Engineer: The target is a DinB family protein from Chloroflexota, and the binder is a 92-residue minibinder. Here are the two chains.

Target: MRVALIDDLTADLEAARTAFLAALDGVTQEQFVRRPPGDVGDGEERWPIRDVCWHVGQYDDLQRRVILAASEGRALPANDPTHRPAYLNTPDLLREWLAQSRRTLVVLATRLDEDTLNREFEGAAGRTMTARGILKWVAQHERNHIAQVETLRALPPTEER

Starting binder: FSEEDEQYLFKVYIYLDRFLEELLADDILFELEFDEPEEVKNEDGEDAFDLTVDLLLLTDGNKRTYSLDVEIDPDEDIEEQAEEIAEKVFDQ

Analyst: Every structure and every change in binding discussed here comes from a structure prediction model's own scoring of the interface; nothing has been measured at the bench.

Engineer: The first round changes two residues in the binder's first helix, Glu6Asn and Arg18Met. Weaker or stronger: the binder with both?

Analyst: Weaker, by prediction. The contacts can't say why, because the model settles on no reliable placement for the starting design or for this variant. Neither substitution is kept, so the starting design remains the running best.

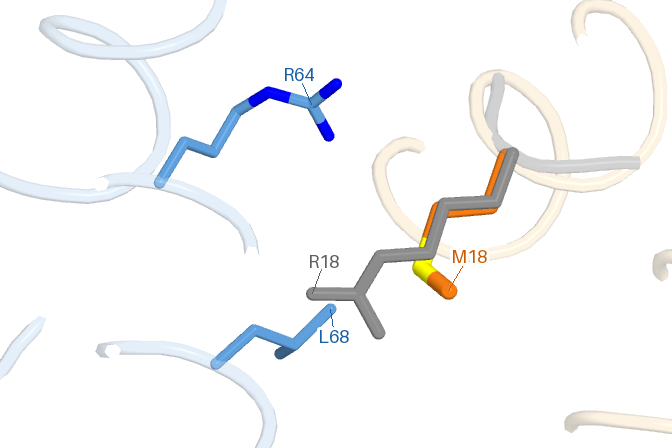
Close-up of Arg18Met, with the old side chain gray, the new one orange and the target's Arg64 and Leu68 blue; the old binder is laid onto the new pose. Throughout, dashed lines are the polar contacts of just the one model drawn; only those that persist from model to model count as bonds in the text.

Engineer: Next is Gln7Arg alone, also in helix 1. Is it true, as my colleague thinks, that this variant binds the target more poorly than the running best?

Analyst: Yes, your colleague is right, as far as the prediction goes. Again there is no dependable placement before or after, so the cause stays open. Gln7 stays.

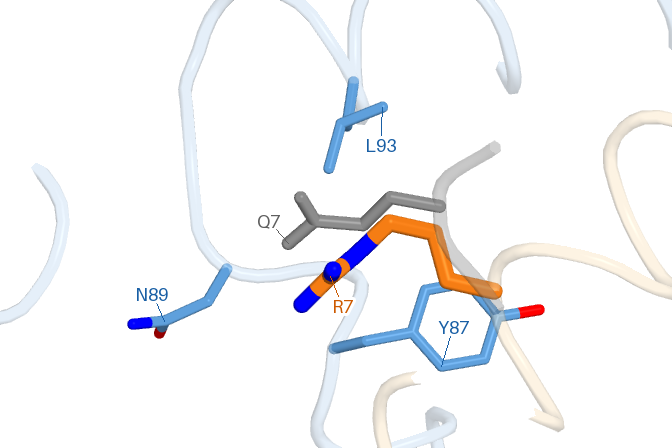
Close-up of Gln7Arg, with the target's Tyr87, Asn89 and Leu93 drawn.

Engineer: Now Asp17Met in helix 1 together with Asp26Tyr in the loop that follows it. Rate the pair as positive, negative or null for affinity.

Analyst: Negative, most likely. Two acidic residues give way to a nonpolar one and an aromatic one, but with no trustworthy pose on either side, the loss can't be assigned to either. Both aspartates stay.

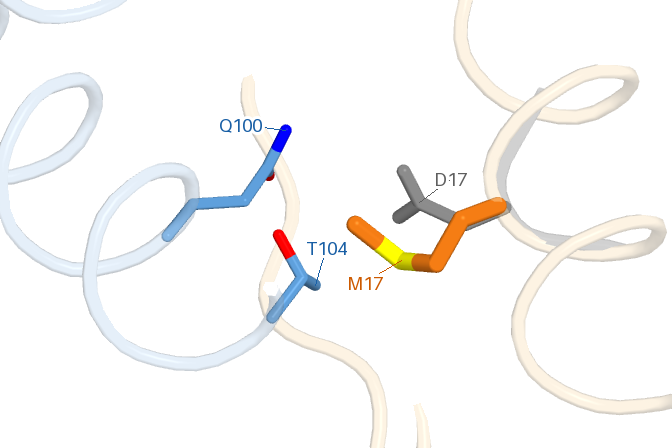
Close-up of Asp17Met, with the target's Gln100 and Thr104 drawn and the old binder laid onto the new pose.

Engineer: Lys11Phe, in helix 1, is on its own. Does it undermine what the running best already does against the target?

Analyst: Yes, the model expects it to undermine binding. It trades a positive charge for an aromatic ring, though without a settled pose the contacts offer no explanation. The starting design is still the running best.

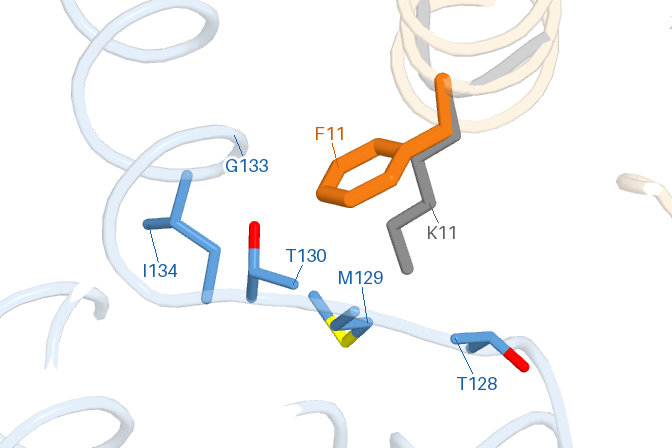
Close-up of Lys11Phe, with the target's Thr128, Met129, Thr130, Gly133 and Ile134 drawn and the old binder laid onto the new pose.

Engineer: Three substitutions arrive together: Glu3Asp and Lys11Arg in helix 1, and Ile28Thr in the loop before the first strand. Should they be avoided?

Analyst: No, the trio is predicted to improve binding, and it becomes the running best. Contacts can now be read. Asp3 rests against the target's Tyr87, Arg11 forms a salt bridge with the target's Glu96, and the backbone of Thr28 hydrogen-bonds to the target's Arg111. The opposite charges at Arg11 and Glu96 probably help, but the three changes weren't separated.

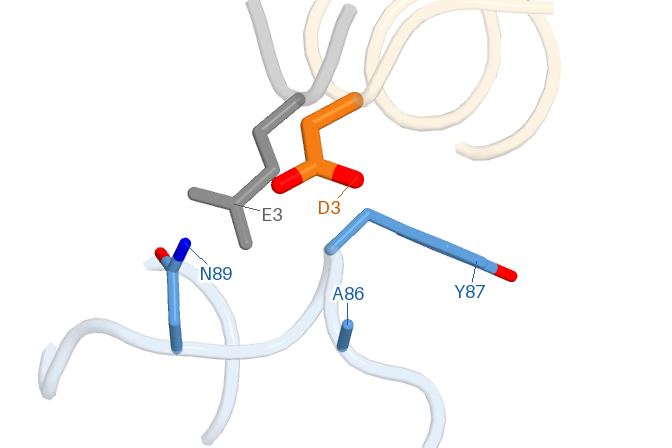
Close-up of Glu3Asp, with the target's Ala86, Tyr87 and Asn89 drawn.

Engineer: Phe30Tyr in strand 1 comes with Lys63Ser in strand 4. Weaker or stronger?

Analyst: Stronger, the model predicts, and both are carried forward. Phe30 only grazed the target's Arg111; Tyr30 lightly touches Arg64, Leu68, Val107 and Arg111. Lys63 had no lasting contact, while Ser63 hydrogen-bonds to the target's Glu72, a plausible gain from a small polar group. Elsewhere, the backbones of Glu21 and Ala25 now reach the target's Arg111, and Leu29 meets its Leu68. Which substitution matters more is unknown.

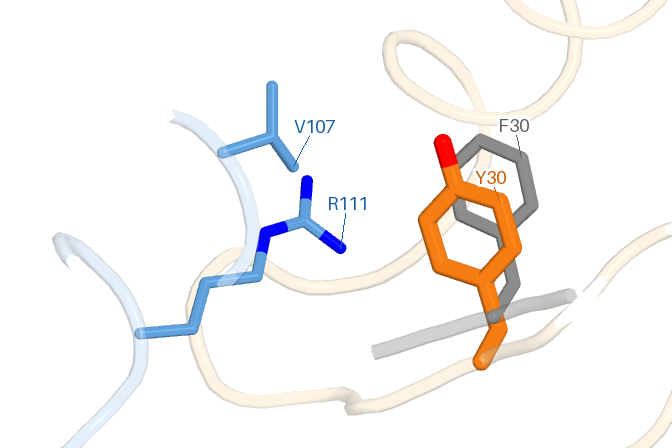
Close-up of Phe30Tyr, with the target's Val107 and Arg111 drawn.

Engineer: Glu21Arg, near the end of helix 1, is paired with Gly61Lys in a loop. Is it true, as my colleague thinks, that this variant binds more poorly than the running best?

Analyst: Yes, and the predicted drop is large. Glu21 had a salt bridge with the target's Arg103 and lay against Val107; Gly61 had no steady contact. The variant loses any reliable pose. Arginine would put like charge near the target's Arg103, a likely problem, though Gly61Lys may share the blame. Both are dropped.

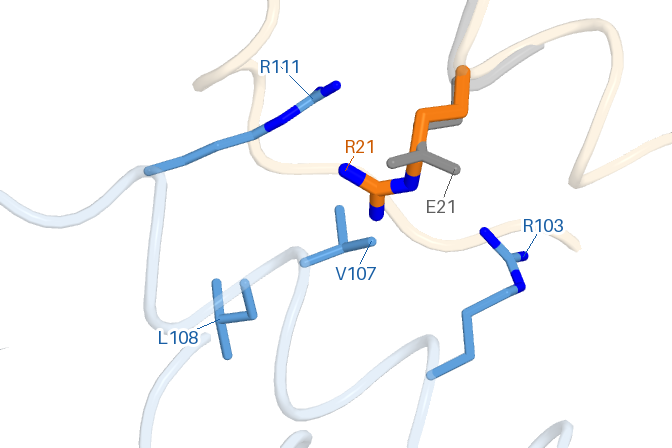
Close-up of Glu21Arg, with the target's Arg103, Val107, Leu108 and Arg111 drawn and the variant laid onto the earlier design's pose.

Engineer: Gln7Arg comes up again, this time against the improved running best. Positive, negative or null for affinity?

Analyst: Negative, most likely, and by a wide margin. Here the old contacts are visible: the Gln7 side chain hydrogen-bonds to the backbone of the target's Tyr87 and sits against Tyr87 and Leu93. With arginine, the model finds no dependable placement. A long, charged side chain probably suits this largely nonpolar spot poorly. Gln7 stays.

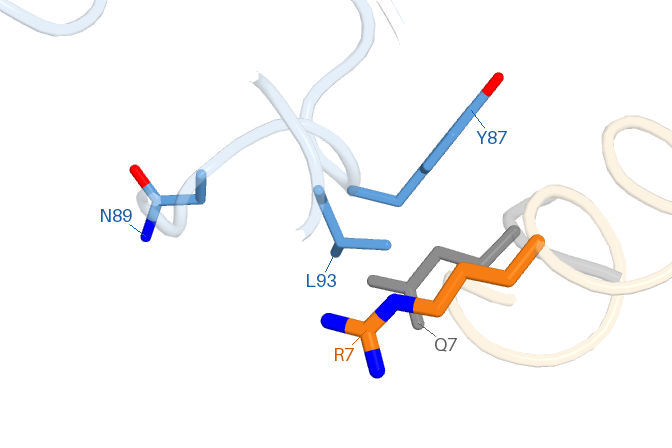
Close-up of Gln7Arg in the newer design, with the target's Tyr87, Asn89 and Leu93 drawn.

Engineer: Arg11Asn in helix 1 is joined by Ala25Asp in the loop after it. Does the pair undermine what the running best already does well?

Analyst: Yes, it is predicted to undermine it badly. Arg11 held the salt bridge to the target's Glu96, and Ala25 gave a backbone hydrogen bond to its Arg111. No trustworthy pose survives. Asparagine carries no charge to pair with Glu96, which may contribute, but the two changes can't be told apart. Neither is kept.

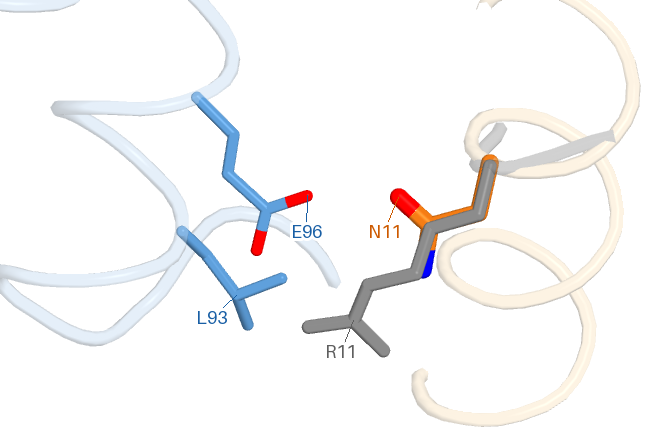
Close-up of Arg11Asn, with the target's Leu93 and Glu96 drawn and the variant laid onto the earlier design's pose.

Engineer: Position 7 once more, now Gln7Val on its own. Should it be avoided?

Analyst: No, it is predicted to boost binding, and Val7 joins the running best. It gives up the side chain's hydrogen bond to Tyr87 but still rests against the target's Tyr87 and Leu93. A compact nonpolar side chain probably fits these neighbors better than a polar or charged one. The gain comes even though Ser63 loses its hydrogen bond to the target's Glu72 in this model.

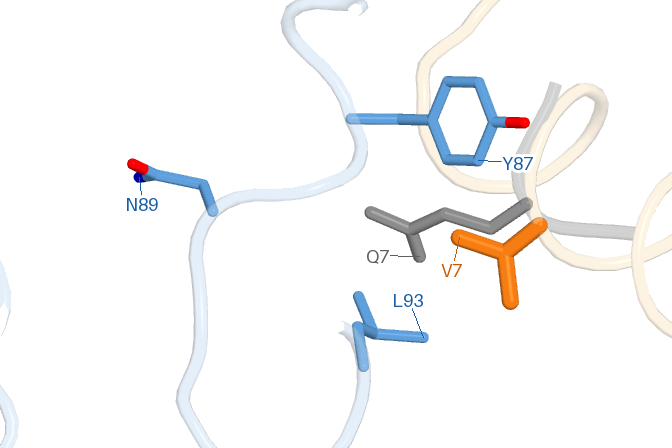
Close-up of Gln7Val, with the target's Tyr87, Asn89 and Leu93 drawn.

Engineer: Three at once: Glu6Tyr and Arg11Asn in helix 1, plus Asp26Tyr in the following loop. Weaker or stronger?

Analyst: Much weaker, according to the model, and all three are discarded. Glu6 had lain against the target's Tyr87, Arg11 had paired with Glu96, and Asp26 had made only slight contact with Arg111. The reliable pose disappears. Losing the charge pair at position 11 is again a possible factor, but it isn't isolated here either.

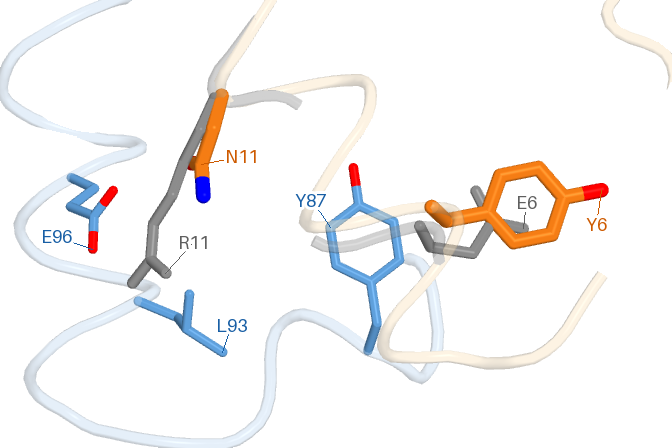
Close-up of Arg11Asn and Glu6Tyr, with the target's Tyr87, Leu93 and Glu96 drawn and the variant laid onto the earlier design's pose.

Engineer: Glu21Ala, a single substitution near the end of helix 1. Is it true, as my colleague thinks, that it binds the target more poorly than the running best?

Analyst: No, it is predicted to bind more strongly, and Ala21 is carried forward. The contacts don't explain this: the salt bridge to the target's Arg103 and the contact with Val107 both go, leaving only the backbone hydrogen bond to Arg111. So that salt bridge, sensible as it looked, isn't needed in the model.

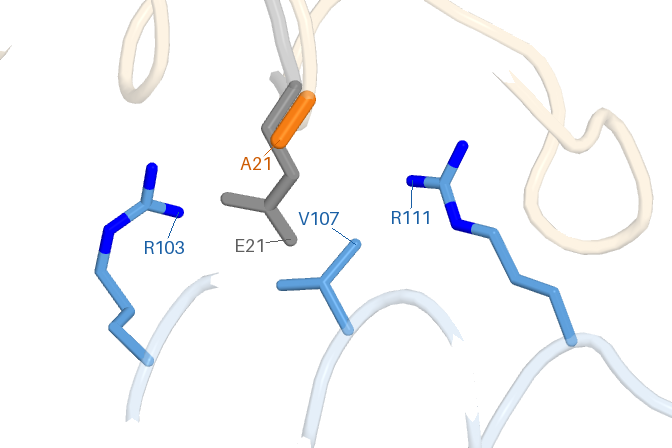
Close-up of Glu21Ala, with the target's Arg103, Val107 and Arg111 drawn.

Engineer: Ala21Trp follows at the same position, together with Leu56Gln in strand 3. Rate the pair for affinity.

Analyst: Negative, most likely, and strongly so. Yet Trp21 touches more of the target than Ala21 did, reaching Arg103, Val107 and Arg111 while keeping its backbone hydrogen bond. Gln56 loses the light contact Leu56 had with Glu72 and Arg74. The large ring may crowd the site, or the polar swap at 56 may hurt; the pair leaves that unresolved. Ala21 and Leu56 stay.

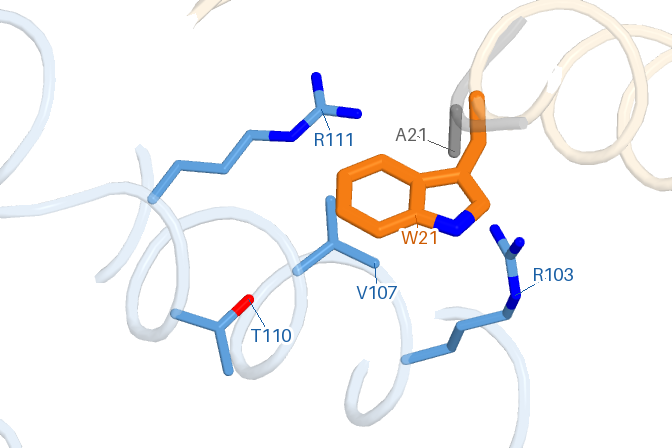
Close-up of Ala21Trp, with the target's Arg103, Val107, Thr110 and Arg111 drawn.

Engineer: Two like-for-like charge swaps: Arg18Lys in helix 1 and Glu31Asp in strand 1. Do they undermine what the running best does well?

Analyst: No, they are predicted to build on it, and both are kept. Arg18 sat close to the target's Arg103, like charge near like; Lys18 still rests against that residue. Asp31 keeps Glu31's contact with Leu68 and adds a salt bridge to the target's Arg64, a plausible source of the gain. Ser63 also regains its hydrogen bond to Glu72. The two swaps weren't tested apart.

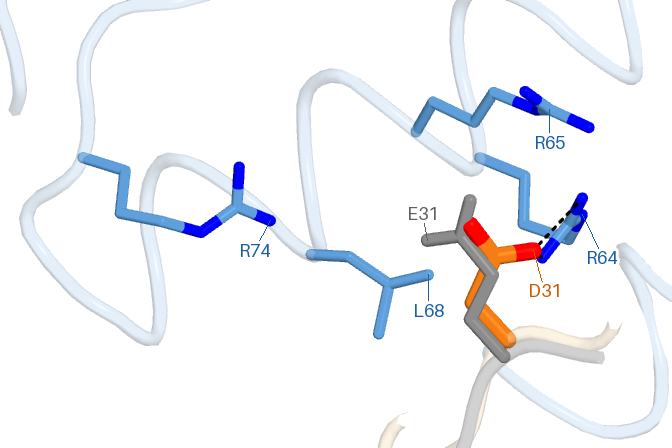
Close-up of Glu31Asp, with the target's Arg64, Arg65, Leu68 and Arg74 drawn.

Engineer: Leu58Val, in strand 3, is alone. Should it be avoided?

Analyst: No, the model expects better binding, and Val58 is kept. Leu58 lay against the target's Ser71 and Glu72; Val58 meets Leu68 and Glu72 instead. A nonpolar partner for Leu68 is reasonable chemistry, but Leu29 loses its contact with Leu108 and Ser63 some of its contact with Glu72, so the contacts explain the gain only partly.

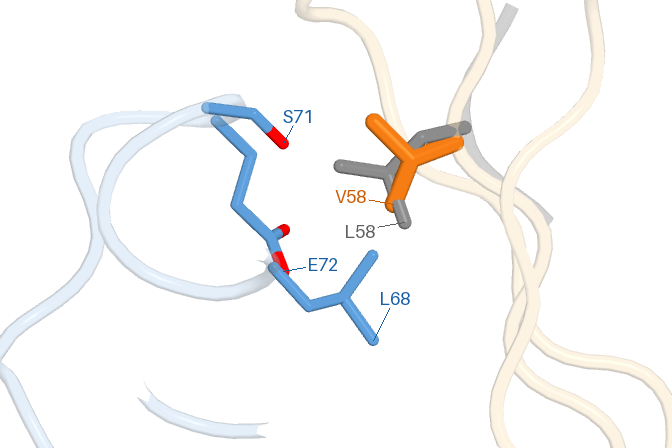
Close-up of Leu58Val, with the target's Leu68, Ser71 and Glu72 drawn.

Engineer: With no more rounds to weigh, which design is the overall best?

Analyst: The one that now carries Val58. It is predicted to bind far better than the start, with a confidently modelled interface.

Final binder: FSDEDEVYLFRVYIYLDKFLAELLADDTLYDLEFDEPEEVKNEDGEDAFDLTVDLLLVTDGNSRTYSLDVEIDPDEDIEEQAEEIAEKVFDQ

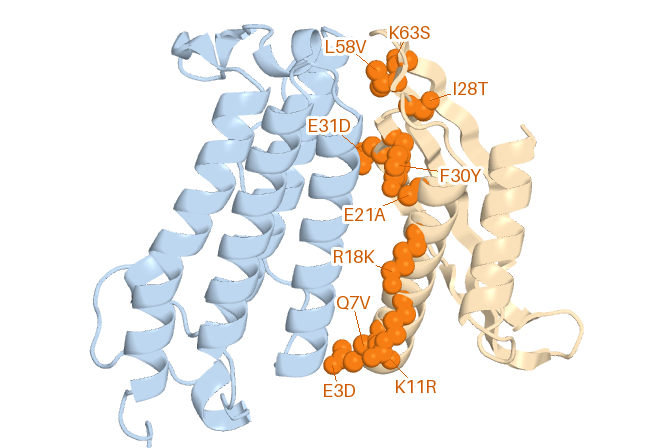
The whole final complex, target pale blue and binder pale orange, with the side chains that differ from the start shown as orange spheres.

Engineer: So what does this target want from a binder?

Analyst: The predictions favor a first helix with a nonpolar patch near its start. Val7 and Phe10 lie against the target's Tyr87, with Leu93 beside Val7 and Leu88 and Trp97 beside Phe10. At position 7, valine beats glutamine, and arginine loses both times.

Farther along, charge matters. Arg11 faces the target's Glu96, and Asp17 faces Gln100 and Arg103. Phenylalanine at 11 and methionine at 17 both came out weaker, the latter alongside another change, but before any pose was reliable. Asparagine at 11 appeared only in poor combinations.

Position 21 favors a small side chain: alanine improves on glutamate, while arginine and tryptophan each failed in company. There, and at Ala25 and Thr28, the binder's backbone holds the target's Arg111.

On the strands, Leu29, Leu56 and Val58 offer nonpolar surface to the target's Leu68, Tyr30 meets Val107, Asp31 pairs with Arg64, and Ser63 hydrogen-bonds to Glu72. What the predictions advise against is positive charge at position 7 and, with less certainty, positive charge or bulk at 21 and loss of the positive charge at 11. More contact is no guarantee either: Trp21 gained contacts in a variant that fared much worse.